Mutating a minibinder against demethylrebeccamycin-D-glucose O-methyltransferase

Target sequence: MFNQNQEQNKINESKLYEFAERVMGDLAATLSSVMVNVGDRLGLYEALANADKPLDSYELSRITGTSERCIREWLANQAAGGYIVYDKETKRYSFPDEHAMVLANINSPIYLLGGFQAASSYFKDVEKISEAFKTGKGLSWGDHSHDLFEGTERFFGPNYRANIITSWIPSLDDGKVEENLKKGVVVADVGCGHGLSTIIMAKAYPNSKFVGFDNHGPSINRARKLAQEEGLREDRITFEIQSAKNYPLLIPDTKYDLITIYDALHDMDDPVGAAHHALKSLKEDGTIMLVEPFSNDNLEDNLTPLGRIMFAASASACVLSSMACNGPALGAQAGQSKIAEIMKKAGFKRFRLTTQTQVNMVYEAKPSQT

Starting binder: SEIEEQLEQTFEEMMSVSEQIKEQAERYLATDDRAERKRLRKRMSRLNREFAALFHRLLELAAEA

Co-folded model of the target and the binder:
Amino acid sequence: MFNQNQEQNKINESKLYEFAERVMGDLAATLSSVMVNVGDRLGLYEALANADKPLDSYELSRITGTSERCIREWLANQAAGGYIVYDKETKRYSFPDEHAMVLANINSPIYLLGGFQAASSYFKDVEKISEAFKTGKGLSWGDHSHDLFEGTERFFGPNYRANIITSWIPSLDDGKVEENLKKGVVVADVGCGHGLSTIIMAKAYPNSKFVGFDNHGPSINRARKLAQEEGLREDRITFEIQSAKNYPLLIPDTKYDLITIYDALHDMDDPVGAAHHALKSLKEDGTIMLVEPFSNDNLEDNLTPLGRIMFAASASACVLSSMACNGPALGAQAGQSKIAEIMKKAGFKRFRLTTQTQVNMVYEAKPSQT
Amino acid sequence: SEIEEQLEQTFEEMMSVSEQIKEQAERYLATDDRAERKRLRKRMSRLNREFAALFHRLLELAAEA
């Protein structure tokens, strides 16, 4: 009797050690992520990727203008984690091309370093995030460190560069949106951030005019600088500080042919209101393209390694940003059905998923059924 | 192991699909023929869905290994 009750209450040691081992691995990854961010900030992965031979700690420190003793410890951490390969005979470190695709090549479809930068912002803001969880008052997107903005852009940027021109825009309205962009039309990019998406489109469609809107002044200032550095003239691309519910027409009395919202709708305080303003700003035969993080509709289908990443980011920033302005707190994992409901409530008559990638879903909506 | 075999097979298939996407994107940029562009858009859309599914499967397998 007593032994059976003790056996029923006894900790399953196999289950305990399996879980402890997984948590220990997560702890090792978490501590190493500090070194990943240091490597990113100092260009250490790029230096290793550009080297034509394995390097020792003296060579790497010399190339990067860093302390050899600090680099030696950094290399040891990276080698222990298998990011960099150590050869004990030569005491040199090599950086496989496959690893460089993940950690150095910003145009690789599996480049992940931006995610580590974004994560560093969440750690800086743990106290603010914890307070927002207690009060339910949210945390404004602009109250995070700059690493959130830059890191998020770098996480999705490879996808944007690979897909906007060759896949996403061509998928709209049976290719008519692309044809119109080639002829010359007016486009608004709402929630444009630092303007990466806006700049990509403006470079590809020289006959069209583009305006980026964002309510975050520092982001708009950076977007203007980046467009100037890319040689884009002010008569082809502009950036304005505006809310998603109040932005003007770029050209008086000329509604937009295309409105784009890249990874921004789910963060908004009033996504229905933003979508409704877009509807009123579109030509009757115009199109809105929504790009959102990849997500299934049901929680159980998002309990995945990608979902683990996305729920952490969503809980730390996306949900809280919307809550800061009393928004619906859609989160980064809202899914197609919820996005469709928002667009229907805003008055759009057509909505469909046009295409997707490993980290994004792309939706089309139109003002009219035809 | 079976998981390691599935990882290798999934990765190889994913890389094959990635190369096809790159090839189709290059063809898309090189042509002005509307019928060919329409066929390429459909093919790229299918390939992008396949890549996404393989990528997500690869992450699941890696988390189990």
């Amino acid at each position: 009797m007593f032994n059976q009750n003790q056996e029923q209450n006894k900790i399953n040691e196999s289950k305990l050690y399996e879980f402890a081992e997984r948590v220990m691995g997560d702890l090792a990854a978490t501590l190493s992520s500090v070194m990943v961010n240091v490597g990113d900030r100092l260009g250490l992965y790029e230096a290793l990727a550009n080297a034509d031979k394995p390097l020792d700690s003296y060579e790497l420190s010399r190339i990067t203008g860093t302390s050899e003793r600090c680099i030696r410890e950094w290399l040891a951490n990276q080698a222990a984690g298998g990011y960099i390969v150590y050869d004990k005979e030569t005491k040199r470190y090599s950086f496989p091309d496959e690893h460089a695709m993940v950690l150095a090549n910003i145009n690789s479809p599996i480049y992940l370093l931006g995610g580590f930068q974004a994560a560093s912002s969440y750690f800086k803001d743990v106290e603010k995030i914890s307070e927002a969880f207690k009060t339910g008052k949210g945390l404004s997107w602009g109250d995070h460190s700059h690493d959130l903005f830059e890191g998020t852009e770098r996480f999705f940027g490879p996808n944007y560069r690979a897909n906007i021109i060759t896949s996403w825009i061509p998928s709209l309205d049976d290719g008519k949106v692309e044809e119109n962009l080639k002829k010359g039309v007016v486009v608004a990019d709402v929630g444009c951030g630092h303007g990466l998406s806006t700049i990509i489109m403006a470079k590809a469609y020289p006959n069209s005019k583009f305006v980026g809107f964002d309510n975050h002044g520092p982001s708009i200032n950076r977007a203007r600088k980046l467009a100037q550095e890319e040689g884009l003239r002010e008569d082809r691309i502009t950036f304005e500080i505006q809310s998603a519910k109040n932005y003007p027409l770029l050209i008086p009395d000329t509604k937009y042919d295309l409105i784009t919202i890249y990874d921004a709708l789910h963060d908004m305080d009033d996504p229905v209101g933003a979508a409704h303003h877009a509807l009123k700003s579109l030509k009757e035969d115009g199109t809105i393209m929504l790009v959102e993080p990849f997500s299934n509709d049901n929680l159980e289908d998002n309990l995945t390694p990608l979902g683990r990443i996305m729920f952490a980011a969503s809980a730390s920033a996306c949900v809280l940003s919307s809550m800061a302005c009393n928004g619906p707190a859609l989160g980064a994992q809202a899914g197609q059905s919820k996005i469709a409901e928002i667009m229907k409530k805003a008055g759009f008559k057509r909505f469909r998923l046009t295409t997707q990638t490993q980290v994004n879903m792309v939706y089309e909506a139109k003002p009219s059924q035809t | 192991s079976e998981i390691e075999e599935q990882l290798e097979q999934t990765f190889e298939e994913m890389m094959s699909v990635s190369e096809q996407i790159k090839e189709q994107a290059e063809r898309y940029l090189a042509t002005d023929d509307r019928a060919e562009r329409k066929r390429l858009r459909k093919r790229m859309s299918r390939l992008n869905r396949e890549f996404a599914a393989l990528f997500h499967r690869l992450l699941e397998l890696a988390a189990e290994a």

All the structures and changes in binding described here were computed, and none was measured in an experiment.

The first candidate was H56Q. On the binder's second helix, His56 lay against the target's Phe294, Leu306 and Gln358 and hydrogen-bonded to the backbone of Gln358. Predicted affinity fell sharply, and the starting design remained the parent. The candidate could not be placed reliably on the target. Glutamine can form hydrogen bonds too, so the missing ingredient may have been the flat ring, which combined packing with a well-aimed polar group.

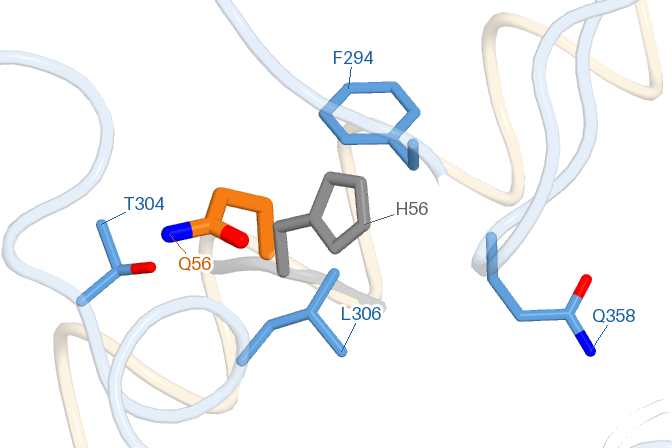
H56Q laid onto the parent's pose near the target's Phe294, Thr304, Leu306 and Gln358, with the old side chain gray, the new one orange and target residues blue. The close-ups each come from a single predicted structure, whose polar contacts are dashed; only those that persist from model to model count as bonds in the text.

Y28E changed a tyrosine on the first helix that rested on the target's Pro170 and Glu178 and hydrogen-bonded to the latter. It came out far behind in the prediction, with no dependable binding position. Glutamate probably gave up the ring's packing on proline while bringing a negative charge close to another.

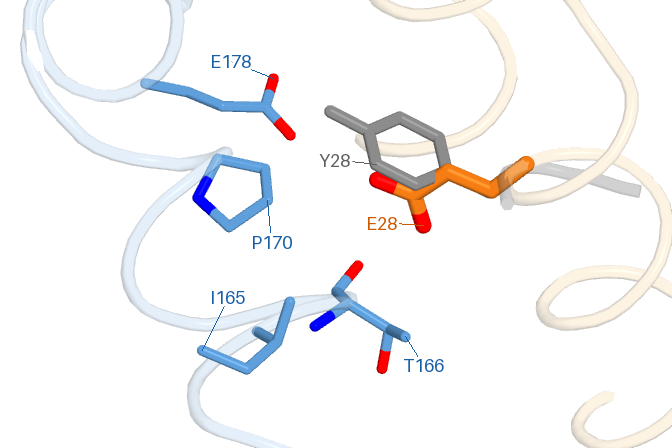
Y28E laid onto the parent's pose, with the target's Ile165, Thr166, Pro170 and Glu178.

Toward the end of the second helix, L59W replaced a leucine nestled against the target's Pro305 and Leu306. This mutation was expected to hurt, and the candidate's placement was uncertain. Tryptophan is also hydrophobic, but its large, rigid ring may not have fitted a patch that suited leucine.

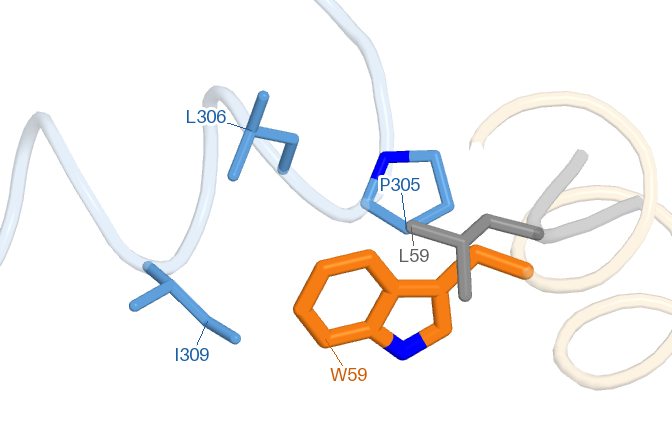
L59W beside the target's Pro305, Leu306 and Ile309.

S45T altered a serine in the middle of the second helix that only grazed the target's Thr354 and Thr355. Predicted affinity rose substantially, and this candidate became the parent. Thr45 now packed against Thr355, on a strand of the target. Threonine keeps serine's hydroxyl and adds a methyl group, which plausibly filled a small gap.

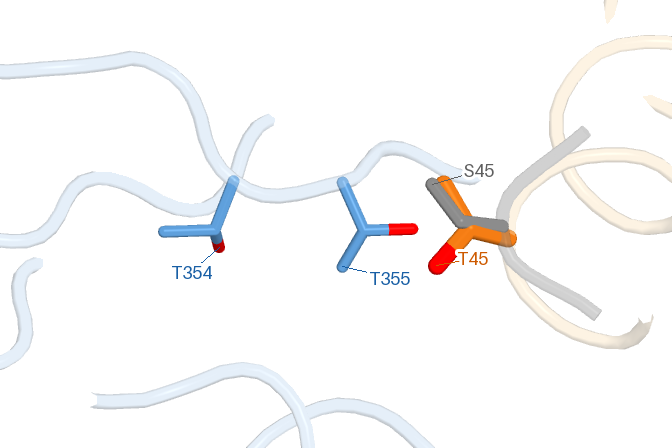
S45T with the target's Thr354 and Thr355.

Next came M15R, on the first helix, where methionine made light contact with the target's Met101 and Ile110. The candidate finished well behind its parent in the prediction and was dropped. No trustworthy pose emerged, but both neighbors are nonpolar and would presumably offer little to a charged arginine.

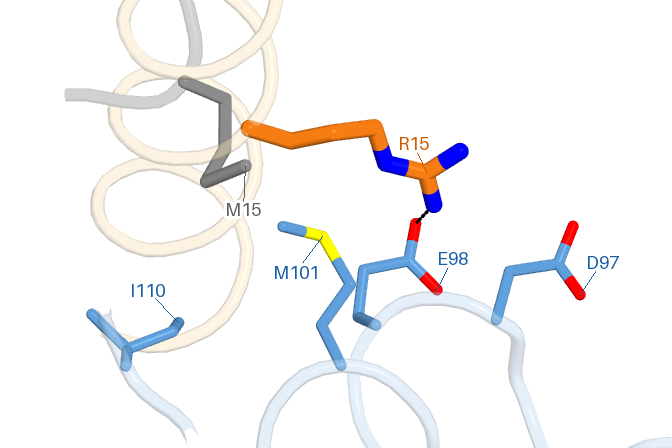
M15R among the target's Asp97, Glu98, Met101 and Ile110.

About a turn along that helix, S18D replaced a serine that brushed the target's Pro109. The mutation was expected to help and joined S45T in the parent. Asp18 sat more firmly against Pro109, so its slightly greater bulk may have mattered. Proline offers no charge to pair with, however, and the contact was at best a partial explanation.

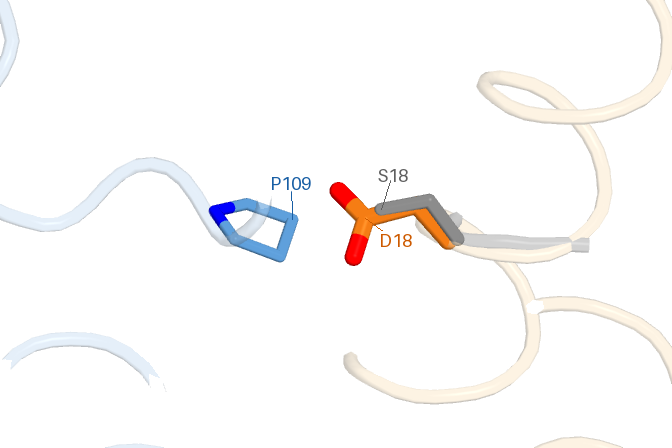
S18D next to the target's Pro109.

E64R reversed a charge near the binder's C-terminus, where Glu64 had no lasting contact with the target. Predicted affinity held about level, and the parent was retained. Arg64 made no lasting contact either, which probably explains why the charge mattered so little.

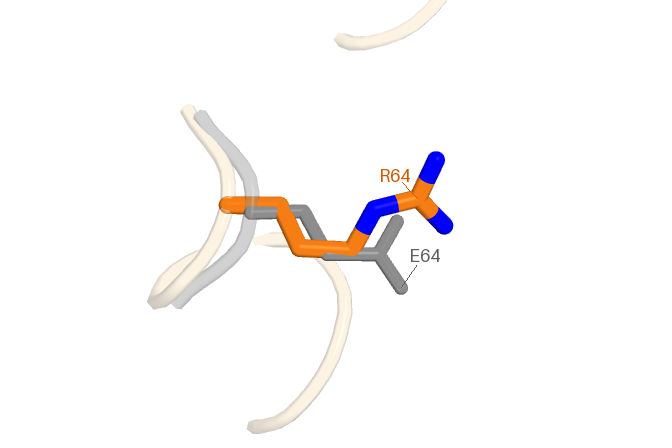
E64R, with no target residue near enough to be drawn.

In the parent, Asn48 on the second helix hydrogen-bonded to the target's Asn163 and Ser167. N48L, which removed its polar group, came out roughly even in the prediction and was not kept. Leucine only skimmed those residues, along with Thr355 and Gln356. Either the hydrogen bonds were worth little, as is common where water competes for them, or the loose new contacts made up for their loss.

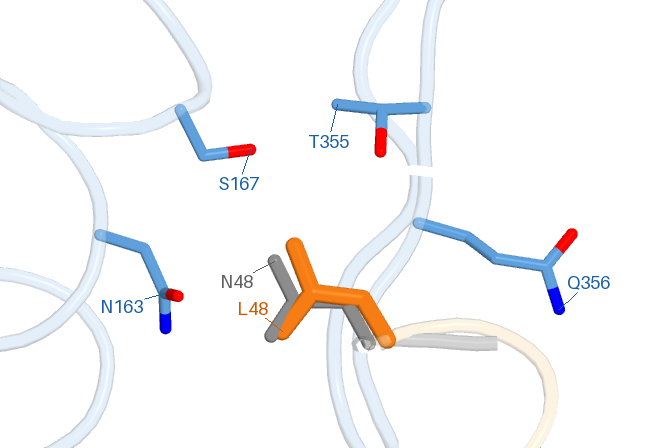
N48L with the target's Asn163, Ser167, Thr355 and Gln356.

A25S added a hydroxyl to a first-helix alanine that sat against the target's Thr166. It was expected to make little difference, and alanine stayed. Ser25 preserved the same contact, suggesting that either small side chain fitted and that the hydroxyl added nothing useful.

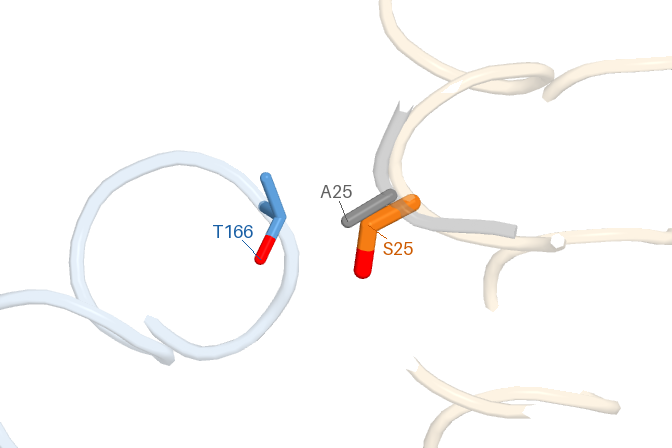
A25S against the target's Thr166.

Y28E was then tried on the parent carrying S45T/S18D, where Tyr28 still packed on the target's Pro170 and Glu178 and held its hydrogen bond to Glu178. Once more predicted affinity dropped steeply, leaving no reliable pose. The gains elsewhere apparently could not offset a lost ring and a likely charge repulsion.

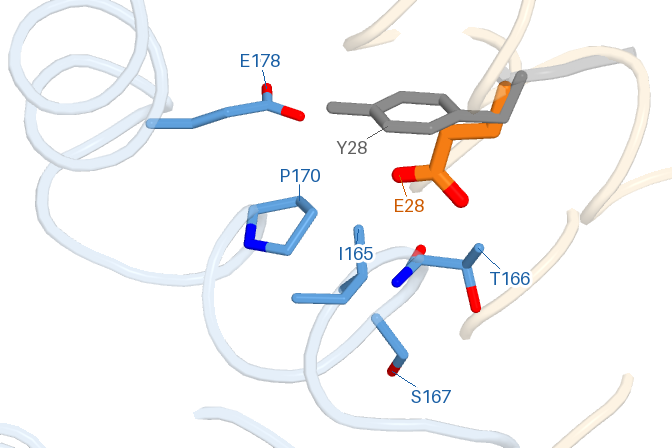
Y28E laid onto the parent's pose, with the target's Ile165, Thr166, Ser167, Pro170 and Glu178.

R37Y changed an arginine early in the second helix that formed a salt bridge with the target's Glu178 but also lay near the positively charged Lys182. The prediction put this candidate far behind, and its position on the target was unresolved. Tyrosine would have relieved any repulsion from Lys182, so the salt bridge seems to have counted for more, though a poor fit of the ring could also have contributed.

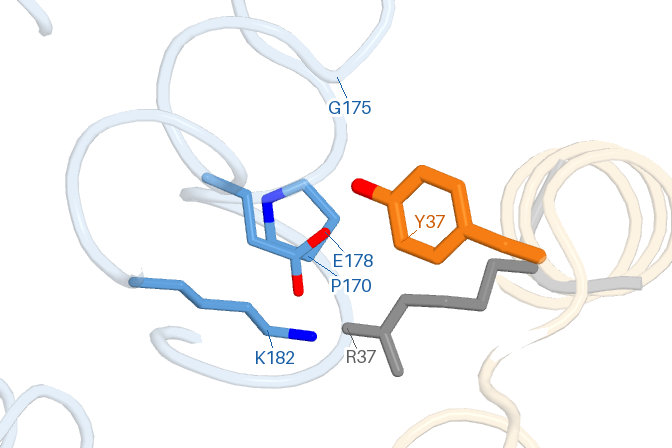
R37Y laid onto the parent's pose, with the target's Pro170, Gly175, Glu178 and Lys182.

With F55Q, a polar side chain replaced a second-helix phenylalanine that pressed against the target's Ile110 and Gln358. The mutation was expected to hurt badly and was discarded. Without a dependable pose the cause could only be inferred, but glutamine has much less nonpolar surface with which to cover an isoleucine.

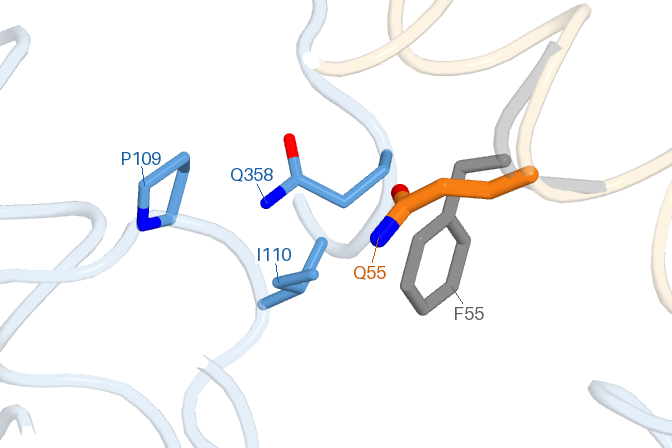
F55Q laid onto the parent's pose, with the target's Pro109, Ile110 and Gln358.

On the first helix, F11R exchanged a phenylalanine lying against the target's Glu98 for an arginine. Predicted affinity fell a long way, and the candidate found no convincing placement. An opposite charge nearby does not guarantee a useful salt bridge. The ring may have supplied packing, against the target or within the binder, that arginine could not replace.

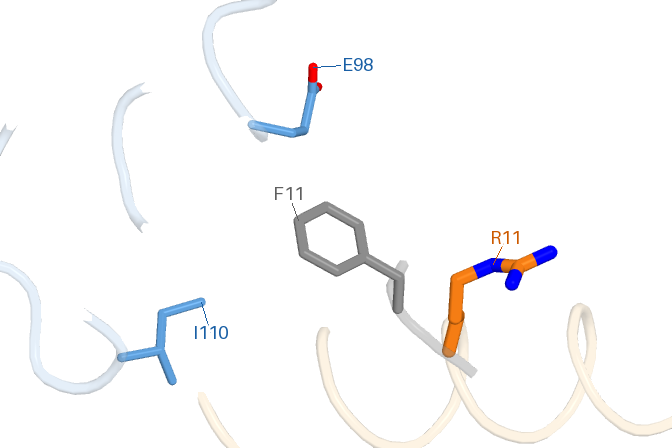
F11R near the target's Glu98 and Ile110.

Q24N shortened a first-helix glutamine that had no consistent contact with the target. It came out ahead in the prediction and was carried forward with S45T/S18D. Asn24 made no consistent contact either, but the binder's Met44, on the other helix, now packed against the target's Ser167. A subtle shift in the binder might have been responsible, although the contacts did not show how.

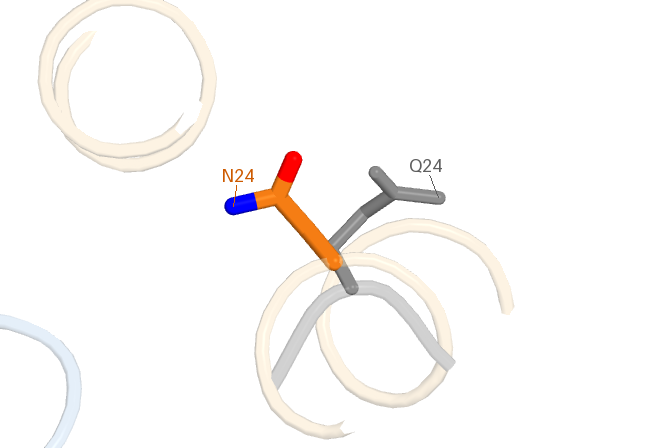
Q24N, with no target residue close enough to be drawn.

F55L put leucine in place of the binder's Phe55, still packed on the target's Ile110 and Gln358. Predicted affinity declined, so phenylalanine stayed. Leu55 kept the contact with Gln358 but lost Ile110. Together with F55Q, this suggested that the position needed both nonpolar character and enough size to span the two residues.

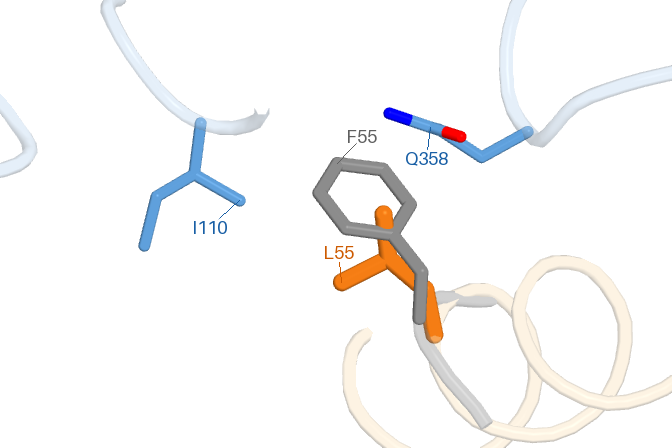
F55L with the target's Ile110 and Gln358.

R34K swapped one positive residue for another at the start of the second helix, where Arg34 formed a salt bridge with the target's Glu179. The candidate ran about even with the parent in the prediction and was not adopted. Lys34 made only glancing contact with Glu179. A nearby positive charge may have been enough, or this bridge may have contributed little to begin with.

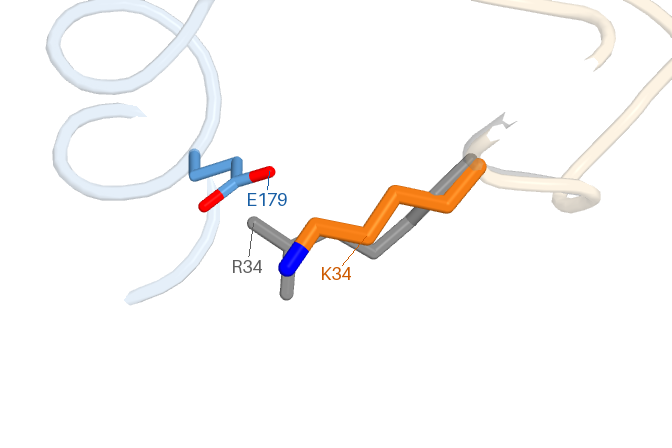
R34K beside the target's Glu179.

The best design overall was S18D/Q24N/S45T, which came out far ahead of the starting binder and had a confidently predicted interface.

Final binder: SEIEEQLEQTFEEMMSVDEQIKENAERYLATDDRAERKRLRKRMTRLNREFAALFHRLLELAAEA

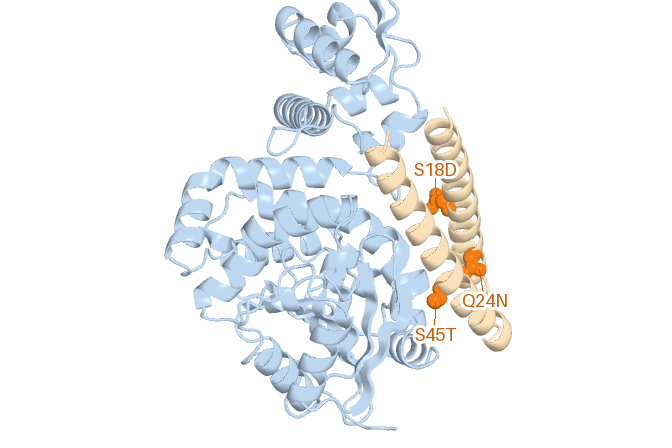
The final complex, with the target pale blue, the binder pale orange and the side chains that differ from the start as orange spheres.

For this target, the predictions favored keeping the binder's ring-bearing side chains: His56 against the target's Phe294, Leu306 and Gln358, Phe55 across Ile110 and Gln358, and Phe11 on Glu98. They also favored moderately sized nonpolar residues, with Leu59 on the target's Pro305 and Leu306, and Met15 on Met101. Around the target's acidic Glu178, the preferred partners were the hydrogen-bonding ring of Tyr28 and the positive charge of Arg37. The binder's Arg41 also formed a salt bridge with the target's Asp174, though it was never mutated.

The predicted gains came from modest changes, above all threonine at binder position 45, against the target's Thr355. Asp18 and Asn24 were favored for less clear reasons, and Asp18's packing on the target's Pro109 was not among the final model's firm contacts. Binder positions 25, 34, 48 and 64 tolerated the substitutions tried. The predictions argued against arginine at 11 or 15, glutamate at 28, an uncharged ring at 37, a smaller or polar residue at 55, glutamine at 56 and tryptophan's bulk at 59.